# Mutations in an antibody Fv against a Spo0A domain protein

The target is the sporulation initiation factor Spo0A C-terminal domain-containing protein from Lachnospiraceae.

Target sequence: MKRTDKLLQNARFSKRYQGYHYLLLCVELASEDESRLCSLIKQIYLPIADQYQITYQDIERNIRTARDYAWQNGGKEFIEKISGGKFYEPPAVGELIEILAEYLNEDN

Starting Fv, with VH and VL each numbered sequentially: VH: EVQLVQSGAEVKKPGSSVKVSCKASGGKFIYYFISWVRQAPGQGLEWMGVIDILFDTTNYAQKFQGRVTITADESTSTAYMELSSLRSEDTAVYYCARRDLTPTAGERAIYWGQGTLVTVSS VL: NFMLTQPHSVSESPGKTVTISCTRSSGSIGSISVQWYQQRPGSAPTTVIYNNSNRASGVPDRFSGSIDSSSNSASLTISGLKTEDEADYYCQSYASNILYGVFGGGTKLTVL

Predicted starting complex, target first:
């Protein structure tokens, strides 16, 4: 949990966005069981949506808003660094979750 | 497997406070929402409030706002409900109830503690 | 804020079917999940139905939950009634986006 919180802060996510909290949960669930990414809506979004009594579309929309803020405020460089790739536009939410979860699971 | 074990019955005087504990086992406490619900003698269930343990955020029913405080201790996997300025109408059985983000077998059913009787009398 | 209204009591004979209603006063019943709890005398509540229609683990398939958007209500249906089904039943839902829980007034089921 602490590691994920620091990771999102390093990627320039802001806690003032509700999408920060949803993204944190998505990354935690994916890092605990990477197979959940094969069925993102069913295995990640729907459990969170049920817990918070919102739609899974709301989960994704809130994460997109948080991502777009982070991207505009220096998050691009960090995401490119940890993924080893270049991005001409912000990664899709599912790809973002995967990048962050894989980073958490790497033992350096 | 999953259990919510609450503290024992209490007898309190008007004007005092009570703090009821709810110890959770089975599953991952950080992913729980713990709600507190009370039931006065012969009455229905009344929702008091909830804590999102991961984010340490609470919501309280308006009726209890200012008198109820819900907290959680991750190190002991225990949630607490404190009700202050007790009155005789606060005599009730107090229940904790849990929702789990990642339950075993994928079930989202709410699980209930056994209840704690709080009697407020002079 | 909204209310969930249940009948005070219902009764039916063993082997028959009973339906307990839960009507929401404002806002759509179908937009937020509805739970149903069973409470036997002297016992804590237990979950029977969660998320409108899902049976909790160990609950017989003669229990079912449904939503009727046109009447803005939820229903708990118990078929093949048994004397052990005699209990108080509560519906519960949430205010949207703030996780504010609301209980119905409860329904006493008597199995004659």
């Amino acid at each position: 949990m602490k590691r994920t919180d620091k990771l999102l802060q390093n990627a320039r996510f802001s806690k003032r966005y509700q999408g920060y909290h949803y993204l944190l949960l998505c990354v935690e669930l994916a890092s605990e069981d990477e197979s959940r990414l094969c069925s993102l809506i069913k295995q990640i979004y729907l459990p969170i949506a049920d817990q918070y009594q919102i739609t899974y579309q709301d989960i994704e929309r809130n994460i997109r808003t948080a991502r777009d803020y982070a991207w505009q405020n220096g998050g691009k460089e960090f995401i490119e660094k940890i993924s080893g790739g270049k991005f001409y536009e912000p990664p899709a939410v599912g790809e973002l979750i995967e990048i962050l979860a894989e980073y958490l699971n790497e033992d350096n | 497997e999953v259990q919510l074990v609450q503290s024992g019955a209490e007898v309190k005087k008007p004007g005092s406070s009570v703090k009821v504990s709810c110890k959770a086992s089975g599953g991952k406490f950080i992913y729980y929402f713990i709600s507190w619900v009370r039931q006065a003698p012969g009455q229905g269930l009344e929702w008091m409030g909830v804590i999102d343990i991961l984010f340490d955020t609470t919501n309280y029913a308006q009726k209890f706002q200012g008198r109820v405080t819900i907290t959680a201790d991750e190190s002991t996997s225990t949630a607490y409900m404190e009700l202050s300025s007790l009155r005789s109408e606060d005599t009730a059985v107090y229940y904790c109830a849990r929702r789990d983000l990642t339950p075993t077998a994928g079930e989202r059913a709410i699980y209930w503690g056994q209840g704690t009787l709080v009697t407020v009398s002079s | 804020n909204f209310m969930l209204t249940q009948p005070h009591s219902v009764s039916e004979s063993p082997g028959k079917t009973v339906t307990i209603s839960c009507t929401r006063s404002s806002g759509s019943i179908g937009s937020i999940s509805v739970q149903w709890y069973q409470q036997r005398p002297g016992s804590a509540p237990t979950t029977v139905i969660y998320n409108n229609s899902n049976r909790a683990s160990g609950v017989p398939d003669r229990f079912s939950g449904s939503i009727d958007s046109s009447s803005n209500s939820a229903s708990l249906t118990i078929s093949g009634l048994k004397t052990e089904d005699e209990a108080d039943y509560y519906c519960q839902s949430y205010a949207s986006n703030i996780l504010y829980g609301v209980f119905g007034g409860g329904t006493k089921l008597t199995v004659l």

All structures and outcomes here are computed predictions, untested by experiment.

1. Q: How is predicted binding affected by VH D52->M with VL I32->Y? A: Negatively, by a wide margin. In the starting design, VH D52 in CDR-H2 hydrogen-bonds to target Y52, and VL I32 in CDR-L1 rests against target Q53. The variant cannot be placed reliably on the target. Methionine is a poor substitute in that hydrogen bond, a plausible cause, though this trial does not separate the mutations.

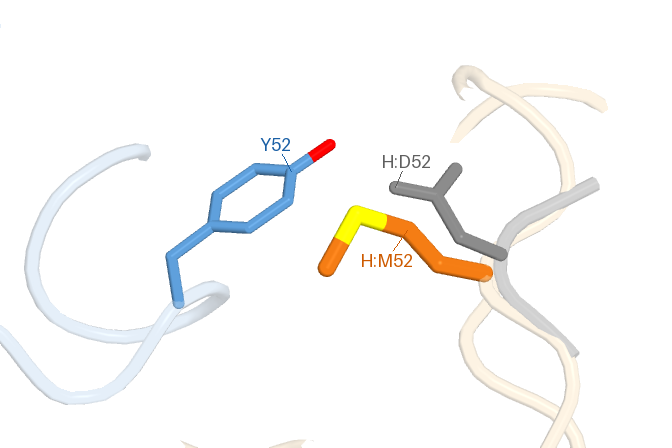
VH D52->M is overlaid on the earlier pose beside target Y52, with the old side chain gray, the new one orange and the target residue blue. Here and below, any dashes link polar atoms that lie close in one sampled model; the text counts only contacts that most of the models share.

2. Q: Would you expect VH F55->V with VH L101->W to loosen the binder's hold? A: Yes, the modelled hold loosens greatly, and no dependable binding arrangement emerges. VH F55 in CDR-H2 normally lies against target H21 and L25, and VH L101 in CDR-H3 against target P47, I48 and Q51. Valine may leave a gap and tryptophan may crowd its site; either could be responsible.

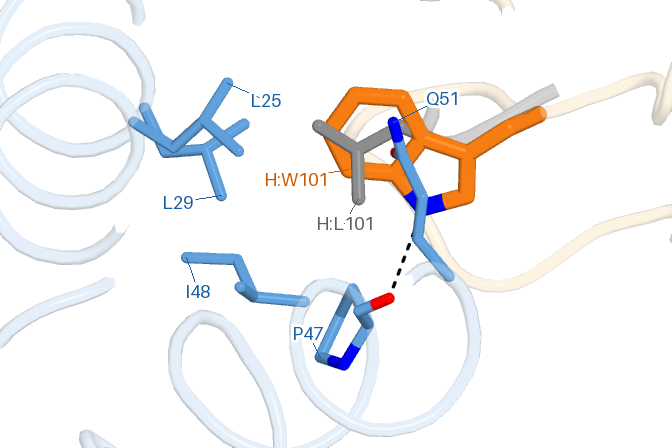
VH L101->W is shown with target L25, L29, P47, I48 and Q51.

3. Q: Can you identify the impact of VH Y31->F on predicted binding strength? A: Predicted strength decreases sharply. VH Y31 in CDR-H1 packs against target L25 and E32, hydrogen-bonds to that glutamate and bonds through its backbone to target Q51. Phenylalanine lacks only the hydroxyl, yet the pose becomes uncertain, suggesting that the hydroxyl's bond to target E32 helps anchor the loop.

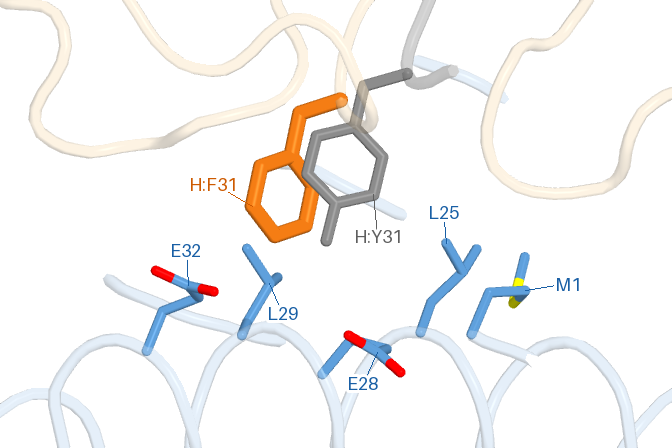
VH Y31->F is shown with target M1, L25, E28, L29 and E32.

4. Q: Could you assess whether VH Y31->F with VH R99->Y makes a better or a worse binder? A: A far worse one is predicted, with no reliable pose. Besides removing the same hydroxyl, this trial replaces a CDR-H3 arginine that lies against target Q51 and hydrogen-bonds to its backbone. Since VH Y31->F is so damaging alone, the effect of VH R99->Y remains unknown.

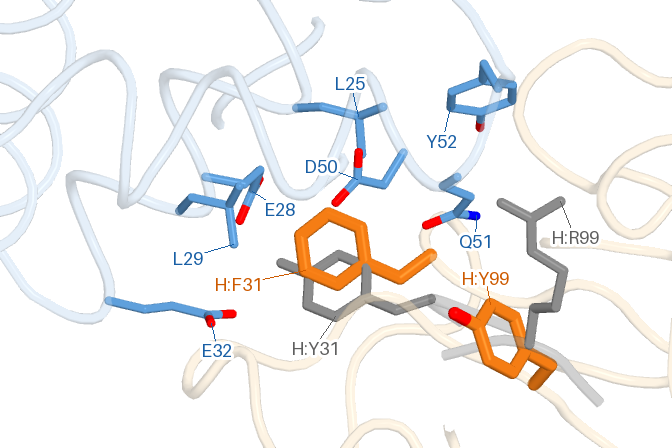
VH Y31->F and VH R99->Y appear among target residues including L25, E32, D50 and Q51.

5. Q: Does the variant with VH I30->K and VL I32->Y represent an improvement in binding? A: Yes, a predicted improvement, and it becomes the working design. VH I30 in CDR-H1 has no lasting target contact, whereas lysine forms salt bridges with target E28 and E32, on an acidic helix face. VL Y32 meets target Q53 as isoleucine does, and VH P103 gains contact with target R36. Charge pairing is a likely explanation, but neither mutation is tested alone.

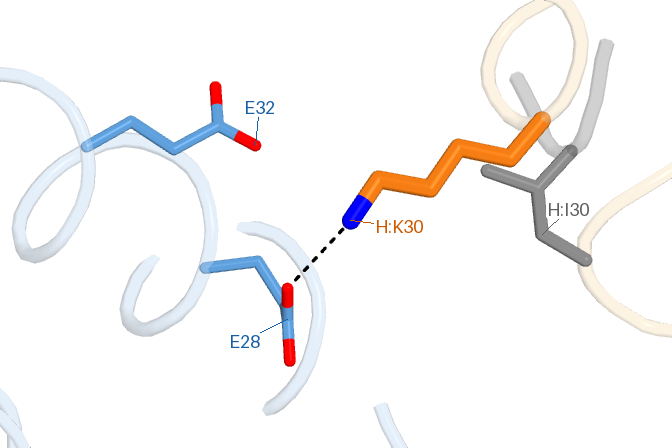
VH I30->K is shown with target E28 and E32.

6. Q: How is binding affected by VH F33->L? A: Negatively, in the prediction. The CDR-H1 ring sits against target Q51 and Y52, while leucine keeps no steady contact. The binder shifts, and VH K28 and K30 lose their salt bridges. New contacts, of VH F55 with target Y22, VH D100 with target Q51 and VH L101 with target Y52, apparently do not compensate. The broad ring probably helps hold the binder in register.

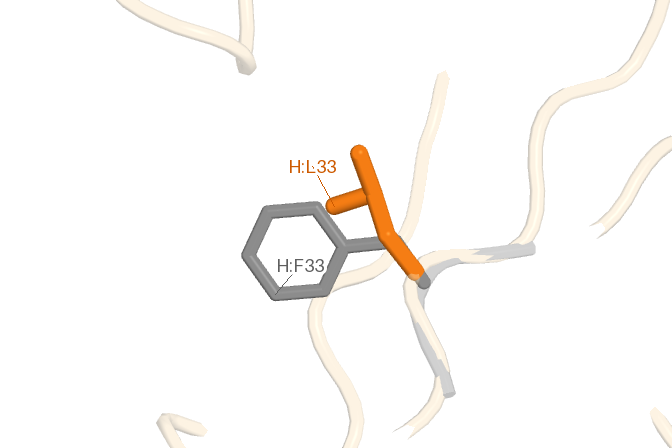
VH F33->L is shown with the old binder overlaid on the new pose and no target residue near enough to draw.

7. Q: Would you expect VH L54->T to loosen the hold on the target? A: No, the predicted hold tightens greatly, and the mutation joins the working design. Both side chains at this CDR-H2 position touch target M1 and L25. Elsewhere, VH D52 gains packing against target Y52, and VH R108 loses it against target P47. A smaller, more polar residue may let the loop settle, but the contacts do not explain so large a gain.

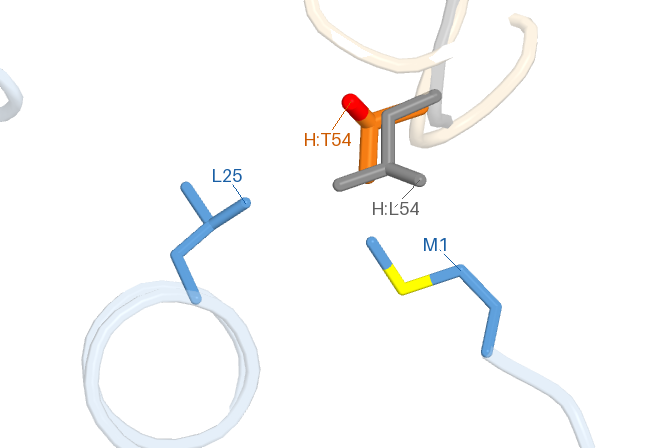
VH L54->T is shown with target M1 and L25.

8. Q: What is the impact of VH L101->Y on binding strength? A: Computed strength decreases steeply. The leucine nestles among target L25, P47, I48 and Q51, while the tyrosine variant finds no convincing placement. This largely nonpolar site probably has little room for a bulky aromatic, which would also fit the tryptophan in trial 2.

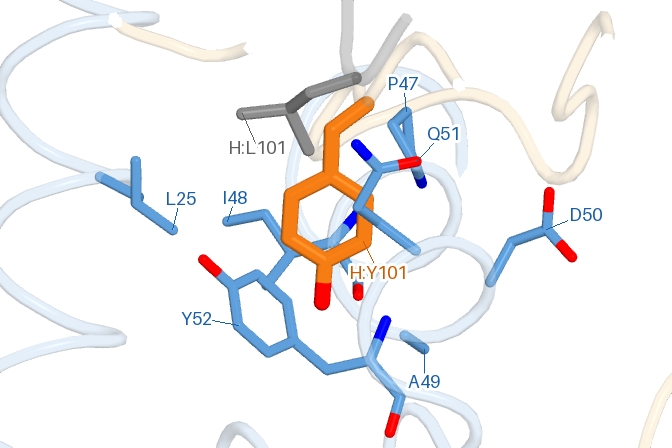
VH L101->Y is overlaid on the earlier pose among target residues including L25, P47, I48 and Q51.

9. Q: Could you judge whether VH Y31->V with VL I98->F gives a better or a worse binder? A: A much worse binder is predicted. Valine keeps contact with target L25 but gives up the tyrosine's packing against target L29 and E32 and its hydrogen bonds. VH K30 also loses its bridge to target E32, and VH F55 and R99 lose packing against target L24 and Q51, respectively. In CDR-L3, VL I98 has no stable contact, and phenylalanine only grazes target Y52. The missing tyrosine is the likelier cause, though it is not isolated here.

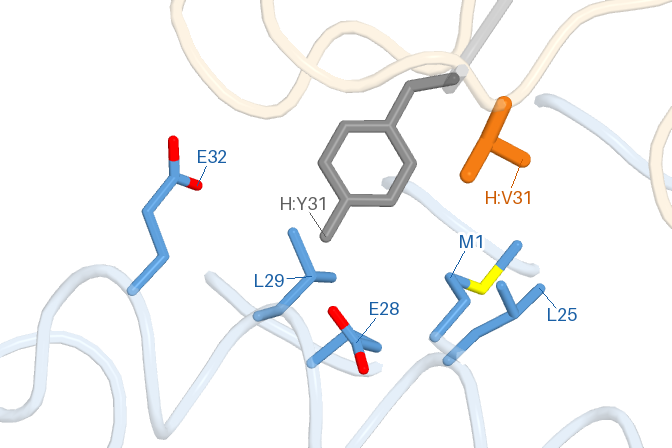
VH Y31->V is shown with target M1, L25, E28, L29 and E32.

10. Q: Does VH Y31->F with VL Y94->V improve binding? A: No, it is a large predicted regression. VH F31 lies against target E28 and E32 without the tyrosine's hydrogen bonds. In CDR-L3, valine hardly reaches target Q53, which VL Y94 packs against. VH K28 and K30 gain packing against target E32 and M1, respectively. The result agrees with trial 3, but the share due to VL V94 is unclear.

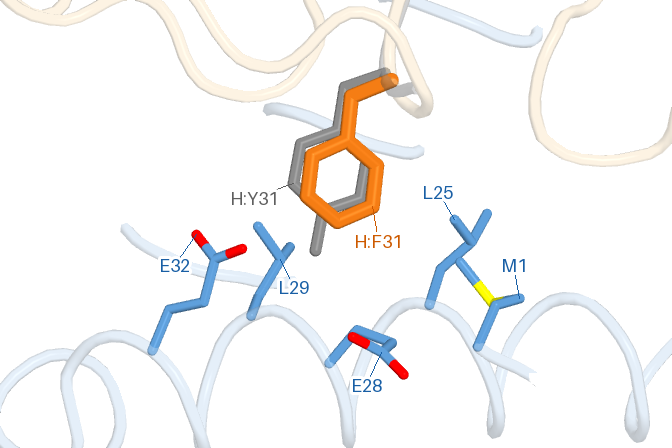
VH Y31->F appears beside target M1, L25, E28, L29 and E32.

11. Q: How is predicted binding affected by VL S31->N? A: It isn't, really, and the working design keeps serine. Neither residue at this CDR-L1 position makes a persistent target contact, which probably explains why the polar swap matters so little.

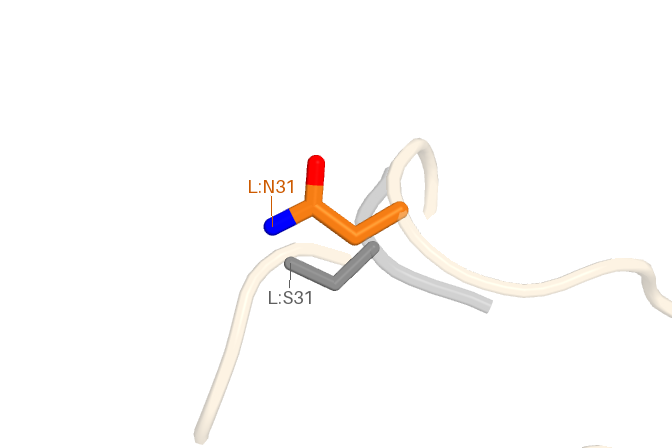
VL S31->N is shown with no target residue near enough to draw.

12. Q: Would you expect VH R99->K to loosen the binder's hold? A: No, the modelled hold tightens, and the lysine is carried forward. In the working design, the arginine merely packs against target Q51. Lysine forms a salt bridge with target D50, hydrogen-bonds to that residue's backbone and bonds through its own backbone to target Q51. VH R108 also regains contact with target P47. With the charge unchanged, the gain may come from a better fit of lysine's compact tip.

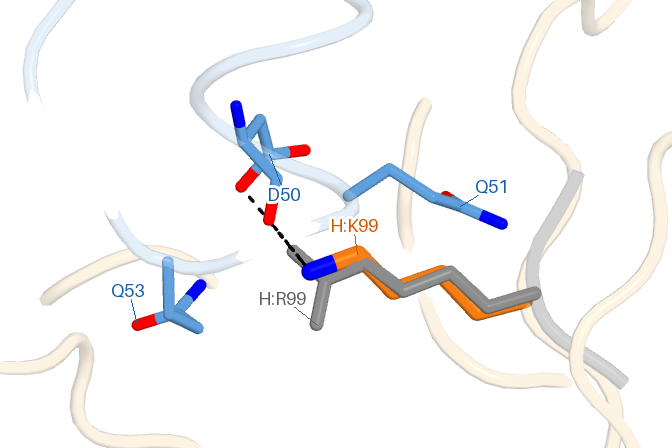
VH R99->K is shown with target D50, Q51 and Q53.

13. Q: Can you identify the impact of VH D52->T with VH T102->K on binding strength? A: Predicted strength falls heavily, and the pose is no longer trustworthy. VH D52 packs against and hydrogen-bonds to target Y52, while VH T102 in CDR-H3 just brushes target L29 and R36. Threonine may not reproduce the aspartate's bond, and lysine may repel target R36; this trial cannot distinguish the two.

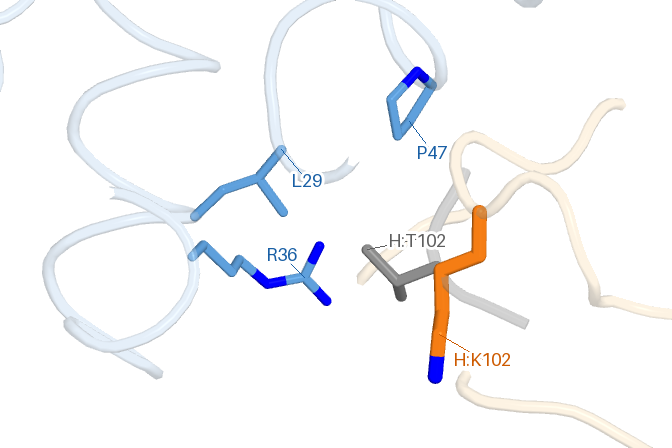
VH T102->K is shown with target L29, R36 and P47.

14. Q: Could you assess whether VH Y31->R with VH D100->L makes a better or a worse binder? A: A far worse one by prediction, with no well-defined pose. Arginine could in principle pair with target E32, but may not replace the ring's packing against target L25 and L29. VH D100 in CDR-H3 only skims target Q51, though a role in shaping the loop cannot be excluded.

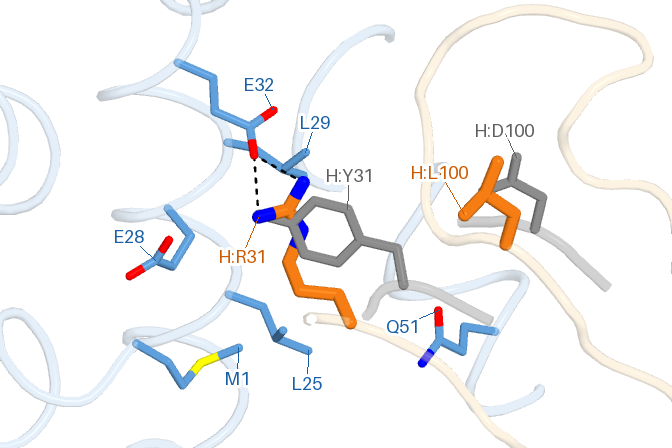
VH Y31->R and VH D100->L appear among target residues including L25, L29, E32 and Q51.

The best design overall comes from trial 12 and carries VH I30->K, VH L54->T, VH R99->K and VL I32->Y. It is predicted to bind far better than the start, with a confidently modelled interface.

Final sequence: VH: EVQLVQSGAEVKKPGSSVKVSCKASGGKFKYYFISWVRQAPGQGLEWMGVIDITFDTTNYAQKFQGRVTITADESTSTAYMELSSLRSEDTAVYYCARKDLTPTAGERAIYWGQGTLVTVSS VL: NFMLTQPHSVSESPGKTVTISCTRSSGSIGSYSVQWYQQRPGSAPTTVIYNNSNRASGVPDRFSGSIDSSSNSASLTISGLKTEDEADYYCQSYASNILYGVFGGGTKLTVL

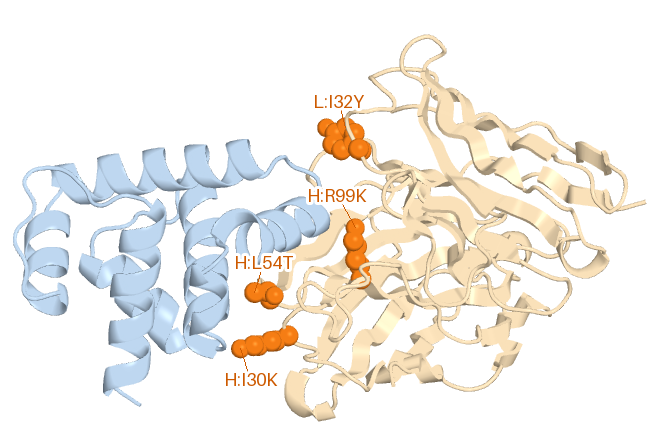
The final complex shows the target in pale blue, the binder in pale orange and the side chains that differ from the start as orange spheres.

The predictions favor positive side chains facing the target's acidic residues: lysines at VH 28 and 30 by the patch of target E28 and E32, and VH K99 and R108 at target D50. They favor tyrosine at VH 31, offering both a ring and a hydroxyl, phenylalanine at VH 33 against target Q51 and Y52, threonine over leucine at VH 54, and leucine in the nonpolar site at VH 101. VH D52 and F55 also line the interface, as do VL Y32 and Y94 at target Q53, though the evidence for each comes only from paired mutations. The predictions argue against removing the VH Y31 hydroxyl, trading the VH F33 ring for leucine or putting a large aromatic at VH 101.